The starting design is a nanobody modelled against a goby (Gobiidae) serine/threonine-protein kinase, pim-2-like, where it lies across helices and neighboring loops, using all three CDRs and part of its framework. Every structure and binding effect described here is computed, not measured.

Target, possibly one domain of the protein: MIVKVSQGNCPAMISLLDCYELPEEVILVMEWPVPSMDLYDYKEFNGGVLEEAEAKVILRQMVEASSQMHNSGVFHRDLKLKNILVETDHSYPKVRVIDFGCGCLVKEGPYNYYSGTIGKAPPEWHSSKGYSAEPTTVFHLGALLYSLLHQNSFNTLSYLWRNKGFSWRLSEKCRHFLKSCLAEDPDDRPSFEQLLRHPWLL

Starting nanobody: QVQLVQSGGGLVQAGGSLRLSCAASVRGAEIVRMGWYRQAPGKQRELVADIIGDVMTIYADSGKGRFTISRDNAKNTVYLQMNRLKPEDTAVYYCHAKYRRGSVERAWGQGTQVTVSS

Backbone model:
């Protein structure tokens, strides 16, 4: 797999998520932005919990980026705070997805090997050892949002087994977004298009 | 510690404008972000706008497109320009800062009443 890193104009780099599909490889064209920090360090630098308004700006970009990646045939499989950069010199927290080392090509039918952070594996991996690209990415987006809005990191089994709920400070729209993304049944999770139209992101 | 002193506020008719300001006095602490929260009667205090560093801004939906946050780093002062005010904007507005002195801590201004009449 060949990764070509290019340096260019940071303001234009929603194209960090440009992907080229080839028979045996996927080529990702990306800039490395400076100044930046990963989203885990960003969250901690800002006191360990983000406000909903800030998380919304980040999540809107992440849903758009995820849709674009999947449309280009790329399934990241490891979306988490440490794999997302925040550019700190923009008028909004502009994000870039990095570290495609666990990624693969999008396919129909289930994946039977989990390559990513096991603590964030979707419930269907644990129950049947199979998962699909879009419902898994939507679950990871829910886990990402959870991690931005809470002190503690998200863990799939802890969330499902203990039903820990969400911070009392969250709006009903935000809670609905989280519950929808984190639905135990992958068929109950929204599509990327439905998420982009979700009232919390508007 | 960080001390925040607010000015501005008051009564204005719907459609009008107000500018709030907040000056920070800082000794031995790094200010991470500054901004504005508001609290209407019977509601929780909610974010209105934040500025991180010199340029990064976050706006709550309620004032987006009508409110502008800015910062004068030389004076360690943050401003909230509020345009096209609505009765729903009536609240006590609090200047807020997060600052680092080992851990991240919070400071709040004294609050200022903004009242928008219909």

Numbering runs sequentially along each chain, not by an antibody scheme. The binder's CDR1 and CDR3 meet target F45, N46 and G47, while CDR2 follows the target loop from T88 to P93. In the framework, Y37 and L47 rest against target E51, Q44 contacts W168, and D61 pairs with K56.

## Mutant 1

Problem: Binder R33 hydrogen-bonds to target N46 and forms a salt bridge with E54, V55 rests on target D89 and H90, and Y59 grazes target A53. How does R33N/V55Y/Y59I fare?

Solution: It is a far poorer predicted binder than the start, which remains the running best. No reliable pose emerges. Losing the salt bridge may contribute, but the mutations cannot be separated.

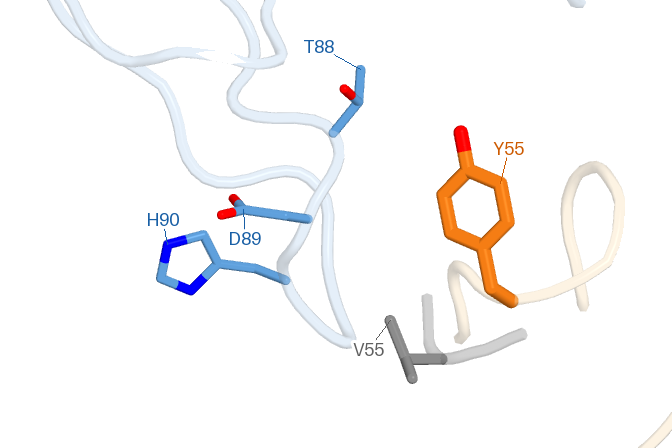
V55Y is shown near target T88, D89 and H90, with the old side chain gray, the new one orange and target residues blue. Dashes in these pictures mark polar contacts in a single prediction; a bond that most other predictions lack is treated as absent in the text.

## Mutant 2

Problem: Binder T57 hydrogen-bonds to the backbone of target S91 through both its backbone and its side chain. What does T57L do?

Solution: It is predicted to destabilize the complex greatly, leaving the nanobody's placement uncertain. Leucine is bulkier and lacks the hydroxyl that probably helps fasten CDR2 to this loop.

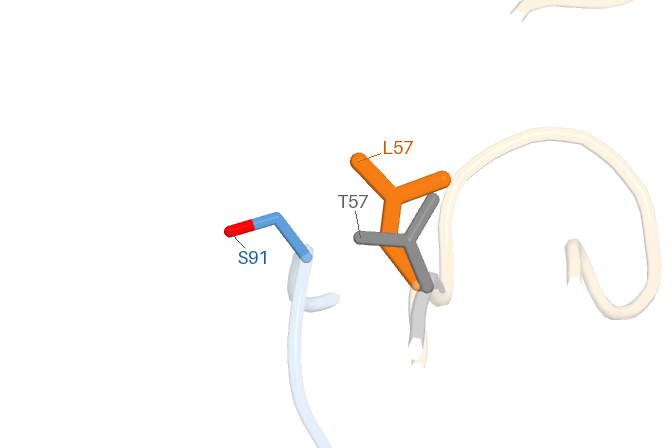
T57L is shown beside target S91.

## Mutant 3

Problem: Binder M56 nestles among target Y42, T88, Y92 and P93, and R100 hydrogen-bonds to the backbone of target F45. What follows from M56E/R100Y?

Solution: The calculation strongly disfavors it and finds no dependable pose. Burying a carboxylate among largely nonpolar neighbors is plausibly costly, though replacing R100 may matter too.

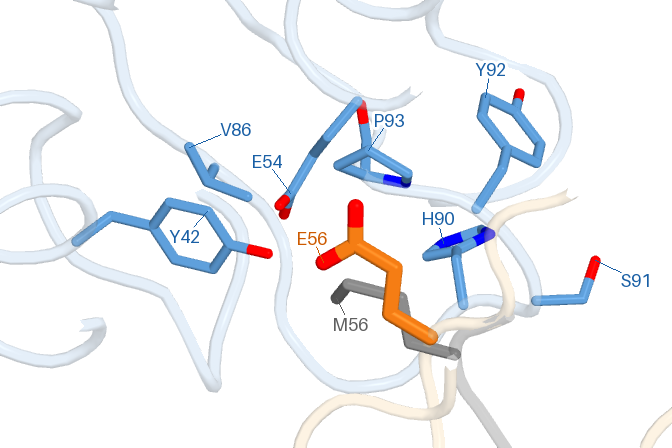
M56E is overlaid on the earlier pose, near target Y42, Y92 and P93.

## Mutant 4

Problem: V55I/M56E/T57I changes the binder stretch that contacts target Y42 and the T88 to P93 loop. How does it compare with the start?

Solution: It underperforms badly in silico, with no trustworthy docking. It both charges position 56 and removes the hydroxyl at 57, and either could be responsible.

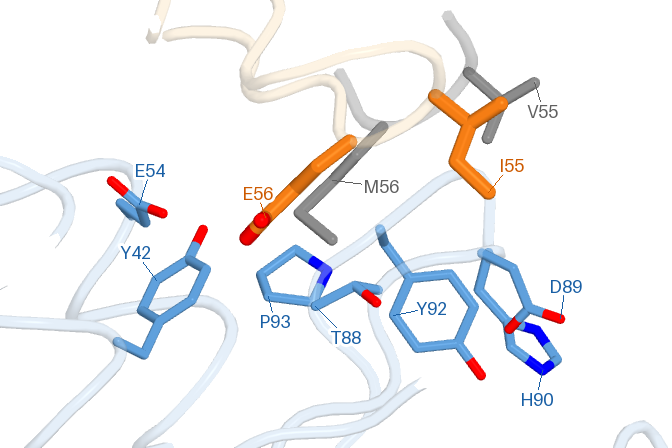
M56E and V55I are overlaid on the earlier pose, near target Y42, D89, H90 and Y92.

## Mutant 5

Problem: Binder V32 touches target F45 and N46, I58 lies against target A53, E54 and P93, and Y59 skims A53. What is expected of V32S/I58R/Y59F?

Solution: It is far inferior by the score, and its contacts are unresolved. Serine offers F45 less nonpolar surface, and arginine may fit poorly between the target's helix and loop.

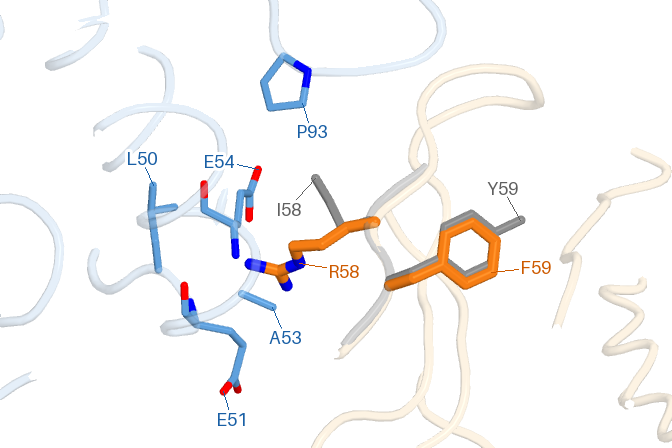
I58R and Y59F are overlaid on the earlier pose, near target A53, E54 and P93.

## Mutant 6

Problem: Binder R33 bonds to target N46 and E54, while I58 sits against A53, E54 and P93. What happens when R33I/I58R swaps their side chains?

Solution: Predicted binding is much poorer, with no settled pose. An arginine at 58 apparently cannot stand in for the one at 33, although both positions border E54.

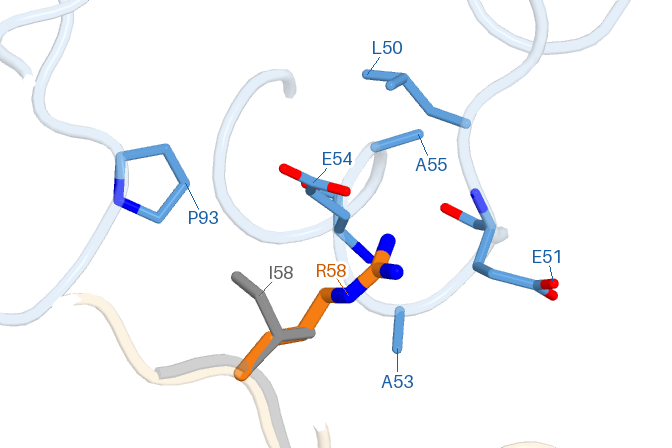
I58R is overlaid on the earlier pose, near target E51, A53, E54 and P93.

## Mutant 7

Problem: R33Q/I58N/V104N puts neutral amides where the binder meets target N46 and E54, the A53 and P93 patch, and G47, respectively. How does the calculation respond?

Solution: It heavily disfavors the mutant and cannot place it reliably. Giving up a charge pair and nonpolar packing together is a likely cause.

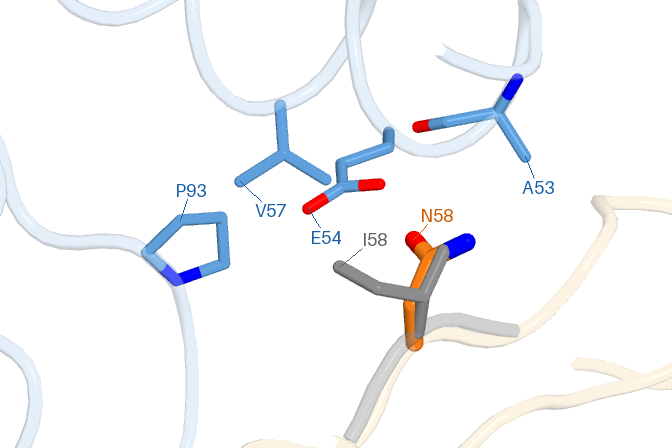
I58N is overlaid on the earlier pose, near target A53, E54, V57 and P93.

## Mutant 8

Problem: Binder I58 contacts target A53, E54 and P93, and V104 leans on target G47. Where does I58L/V104R rank?

Solution: It is far inferior to the start by the score and lacks a credible pose. Position 58 may need isoleucine's particular branching, or arginine may be unsuitable at 104.

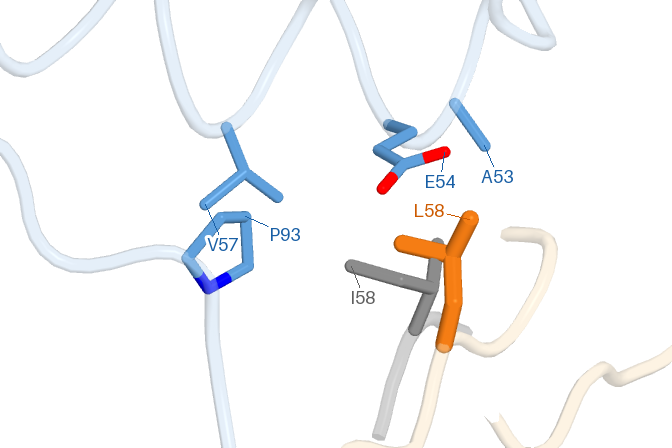
I58L is shown with target A53, E54, V57 and P93.

## Mutant 9

Problem: Binder I52 only brushes target Y42, and V104 rests on target G47. What does I52M/V104H do?

Solution: It outperforms the start in silico and becomes the running best. M52 lies against target Y42 and F45, while H104 keeps the G47 contact and hydrogen-bonds to the F45 backbone. Binder R33 also gains a hydrogen bond to Y42. Flexible methionine may reach the aromatic rings more easily, though neither mutation is tested alone.

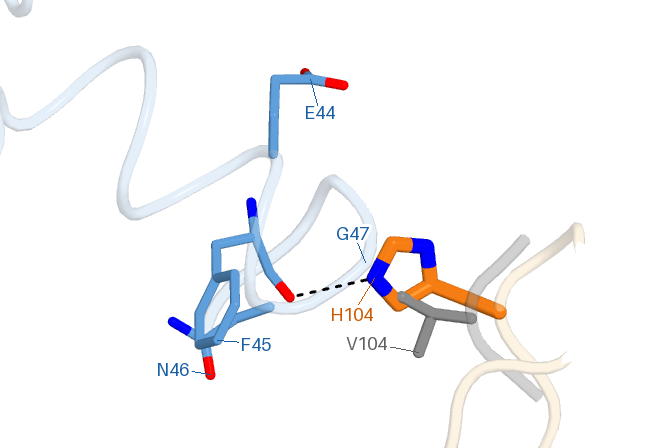
V104H is shown with target E44, F45, N46 and G47.

## Mutant 10

Problem: In the running best, binder E30 has no steady partner, V55 lightly touches target T88 through S91, and K98 hydrogen-bonds to the backbone of target N46. How does E30R/V55G/K98R fare?

Solution: It is predicted to destabilize the complex severely, and no clear pose results. Glycine may loosen CDR2, but the contacts do not single out a cause.

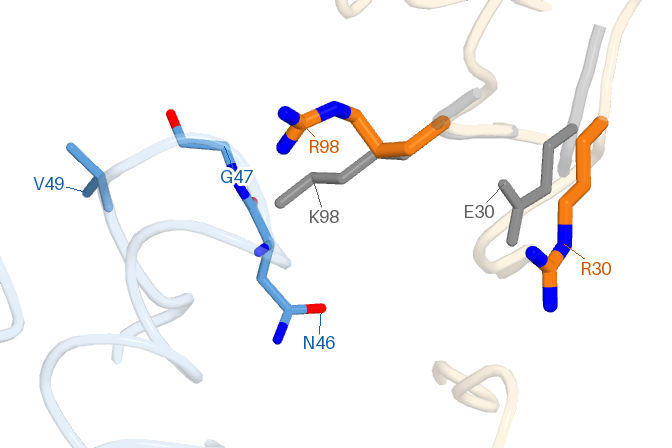
K98R and E30R are overlaid on the earlier pose, with target N46, G47 and V49.

## Mutant 11

Problem: Binder M52 lies against target Y42 and F45, and V55 skims the target loop around D89. What is the effect of M52T/V55L?

Solution: It underperforms the running best by a wide margin in silico, with its placement uncertain. Threonine is probably too short to reach both rings, although leucine may share the blame.

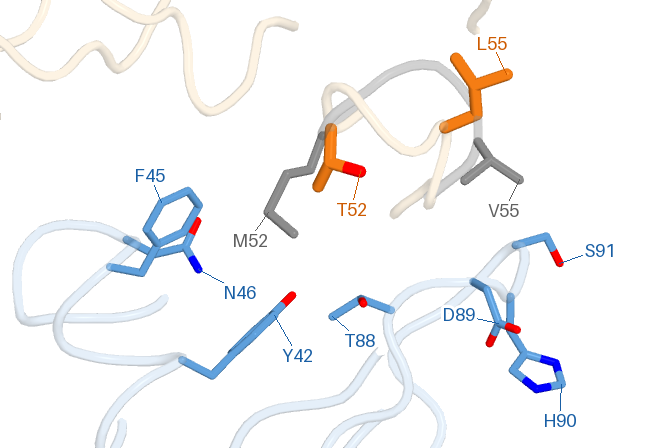
M52T and V55L are shown with target Y42, F45, D89 and H90.

## Mutant 12

Problem: Binder V55 makes only glancing contact with target T88, D89, H90 and S91. What does V55K do?

Solution: It is predicted to stabilize the complex and joins M52 and H104 in the running best. K55 lies along target D89 and H90 and forms a salt bridge with D89. This lone mutation earns the credit, probably because lysine supplies both reach and a complementary charge.

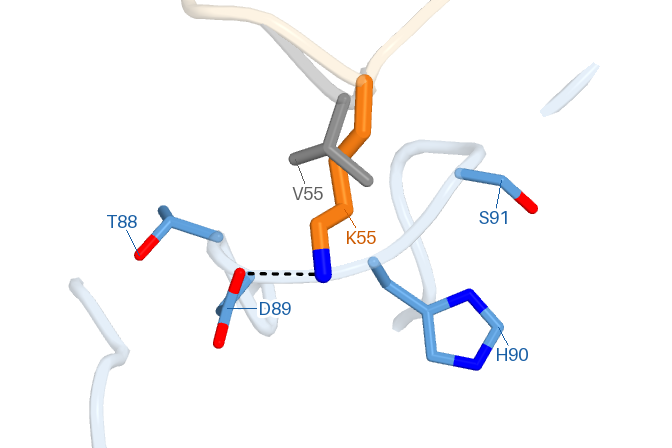
V55K is shown with target T88, D89, H90 and S91.

## Mutant 13

Problem: Binder M56 now sits against target T88, Y92 and P93, and R100 against target F45. How does M56W/R100Y compare?

Solution: It is a much poorer predicted binder, without a dependable pose. Tryptophan may be too bulky for methionine's niche. However, R100Y also appears in mutant 3 and could explain both results.

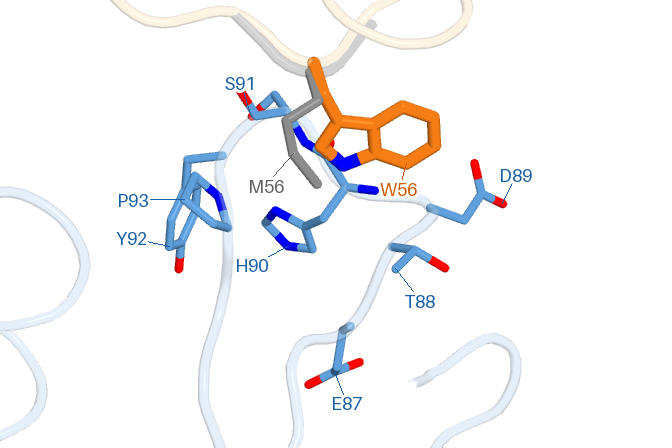
M56W is overlaid on the earlier pose, near target T88, Y92 and P93.

## Mutant 14

Problem: Binder V32 touches target F45, H104 bonds to the F45 backbone and contacts G47, and E105 has no lasting target contact. What follows from V32I/H104V/E105Q?

Solution: The calculation favors it, making it the running best. I32 still contacts F45, V104 rests on N46 and G47, and Q105 remains unengaged. Histidine's bond disappears, but binder R100 regains its own to the F45 backbone. Histidine thus seems dispensable. A fuller side chain at 32 or the lost charge at 105 might help, but the contacts do not settle this.

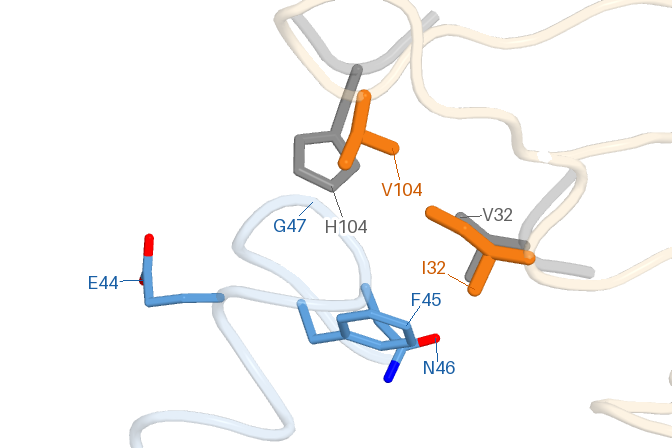
H104V and V32I are shown with target F45, N46 and G47.

## Mutant 15

Problem: Binder K98 hydrogen-bonds to the backbones of target N46 and V49, while R100 lies on target F45 and bonds to its backbone. What does K98R/R100G do?

Solution: It is inferior by the score, so the running best stands. R98 keeps the bond to N46 but not to V49, and G100 makes no steady contact. The lost interactions probably loosen CDR3's modelled grip.

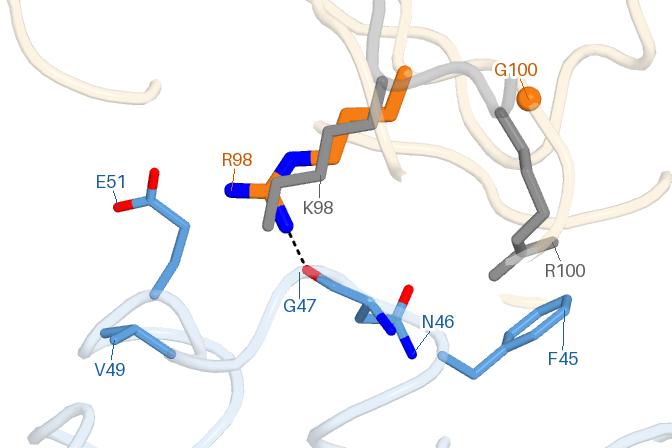
K98R and R100G are shown with target F45, N46 and V49.

## What the predictions favor

The overall best is mutant 14, a far better predicted binder than the start, with a confidently modelled interface. It carries V32I/I52M/V55K/E105Q, with position 104 back to valine.

Final nanobody: QVQLVQSGGGLVQAGGSLRLSCAASVRGAEIIRMGWYRQAPGKQRELVADIMGDKMTIYADSGKGRFTISRDNAKNTVYLQMNRLKPEDTAVYYCHAKYRRGSVQRAWGQGTQVTVSS

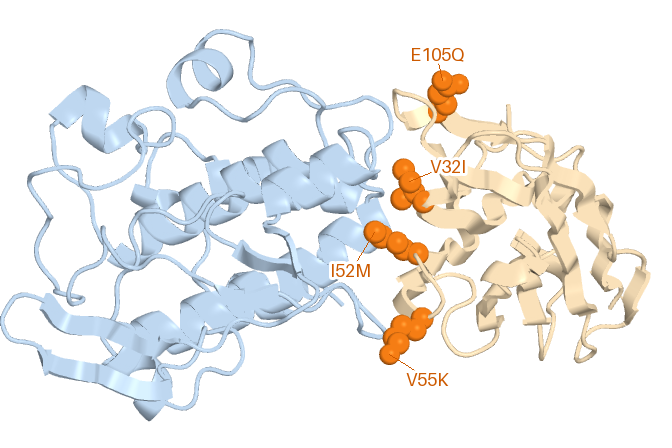
The final complex is shown with the target pale blue, the binder pale orange and side chains that differ from the start as orange spheres.

The predictions favor nonpolar binder side chains on the target's rings and neighboring surface: I32 on F45, M52 on Y42 and F45, M56 by Y92 and P93, and I58 between A53 and P93. Around these, they favor complementary charges, with binder R33 facing target E54 and K55 facing D89. Binder T57, K98 and R100 supply hydrogen bonds to the target backbone, while valine or histidine can cover target G47 from position 104. The framework contacts with target E51, K56 and W168 persist but are untested.

The clearest change to avoid is leucine in place of binder T57. The calculation also disfavors mutants that replace R33, I58 or R100, shorten M52, or put charge or bulk at 56, though that evidence comes entirely from combined mutations.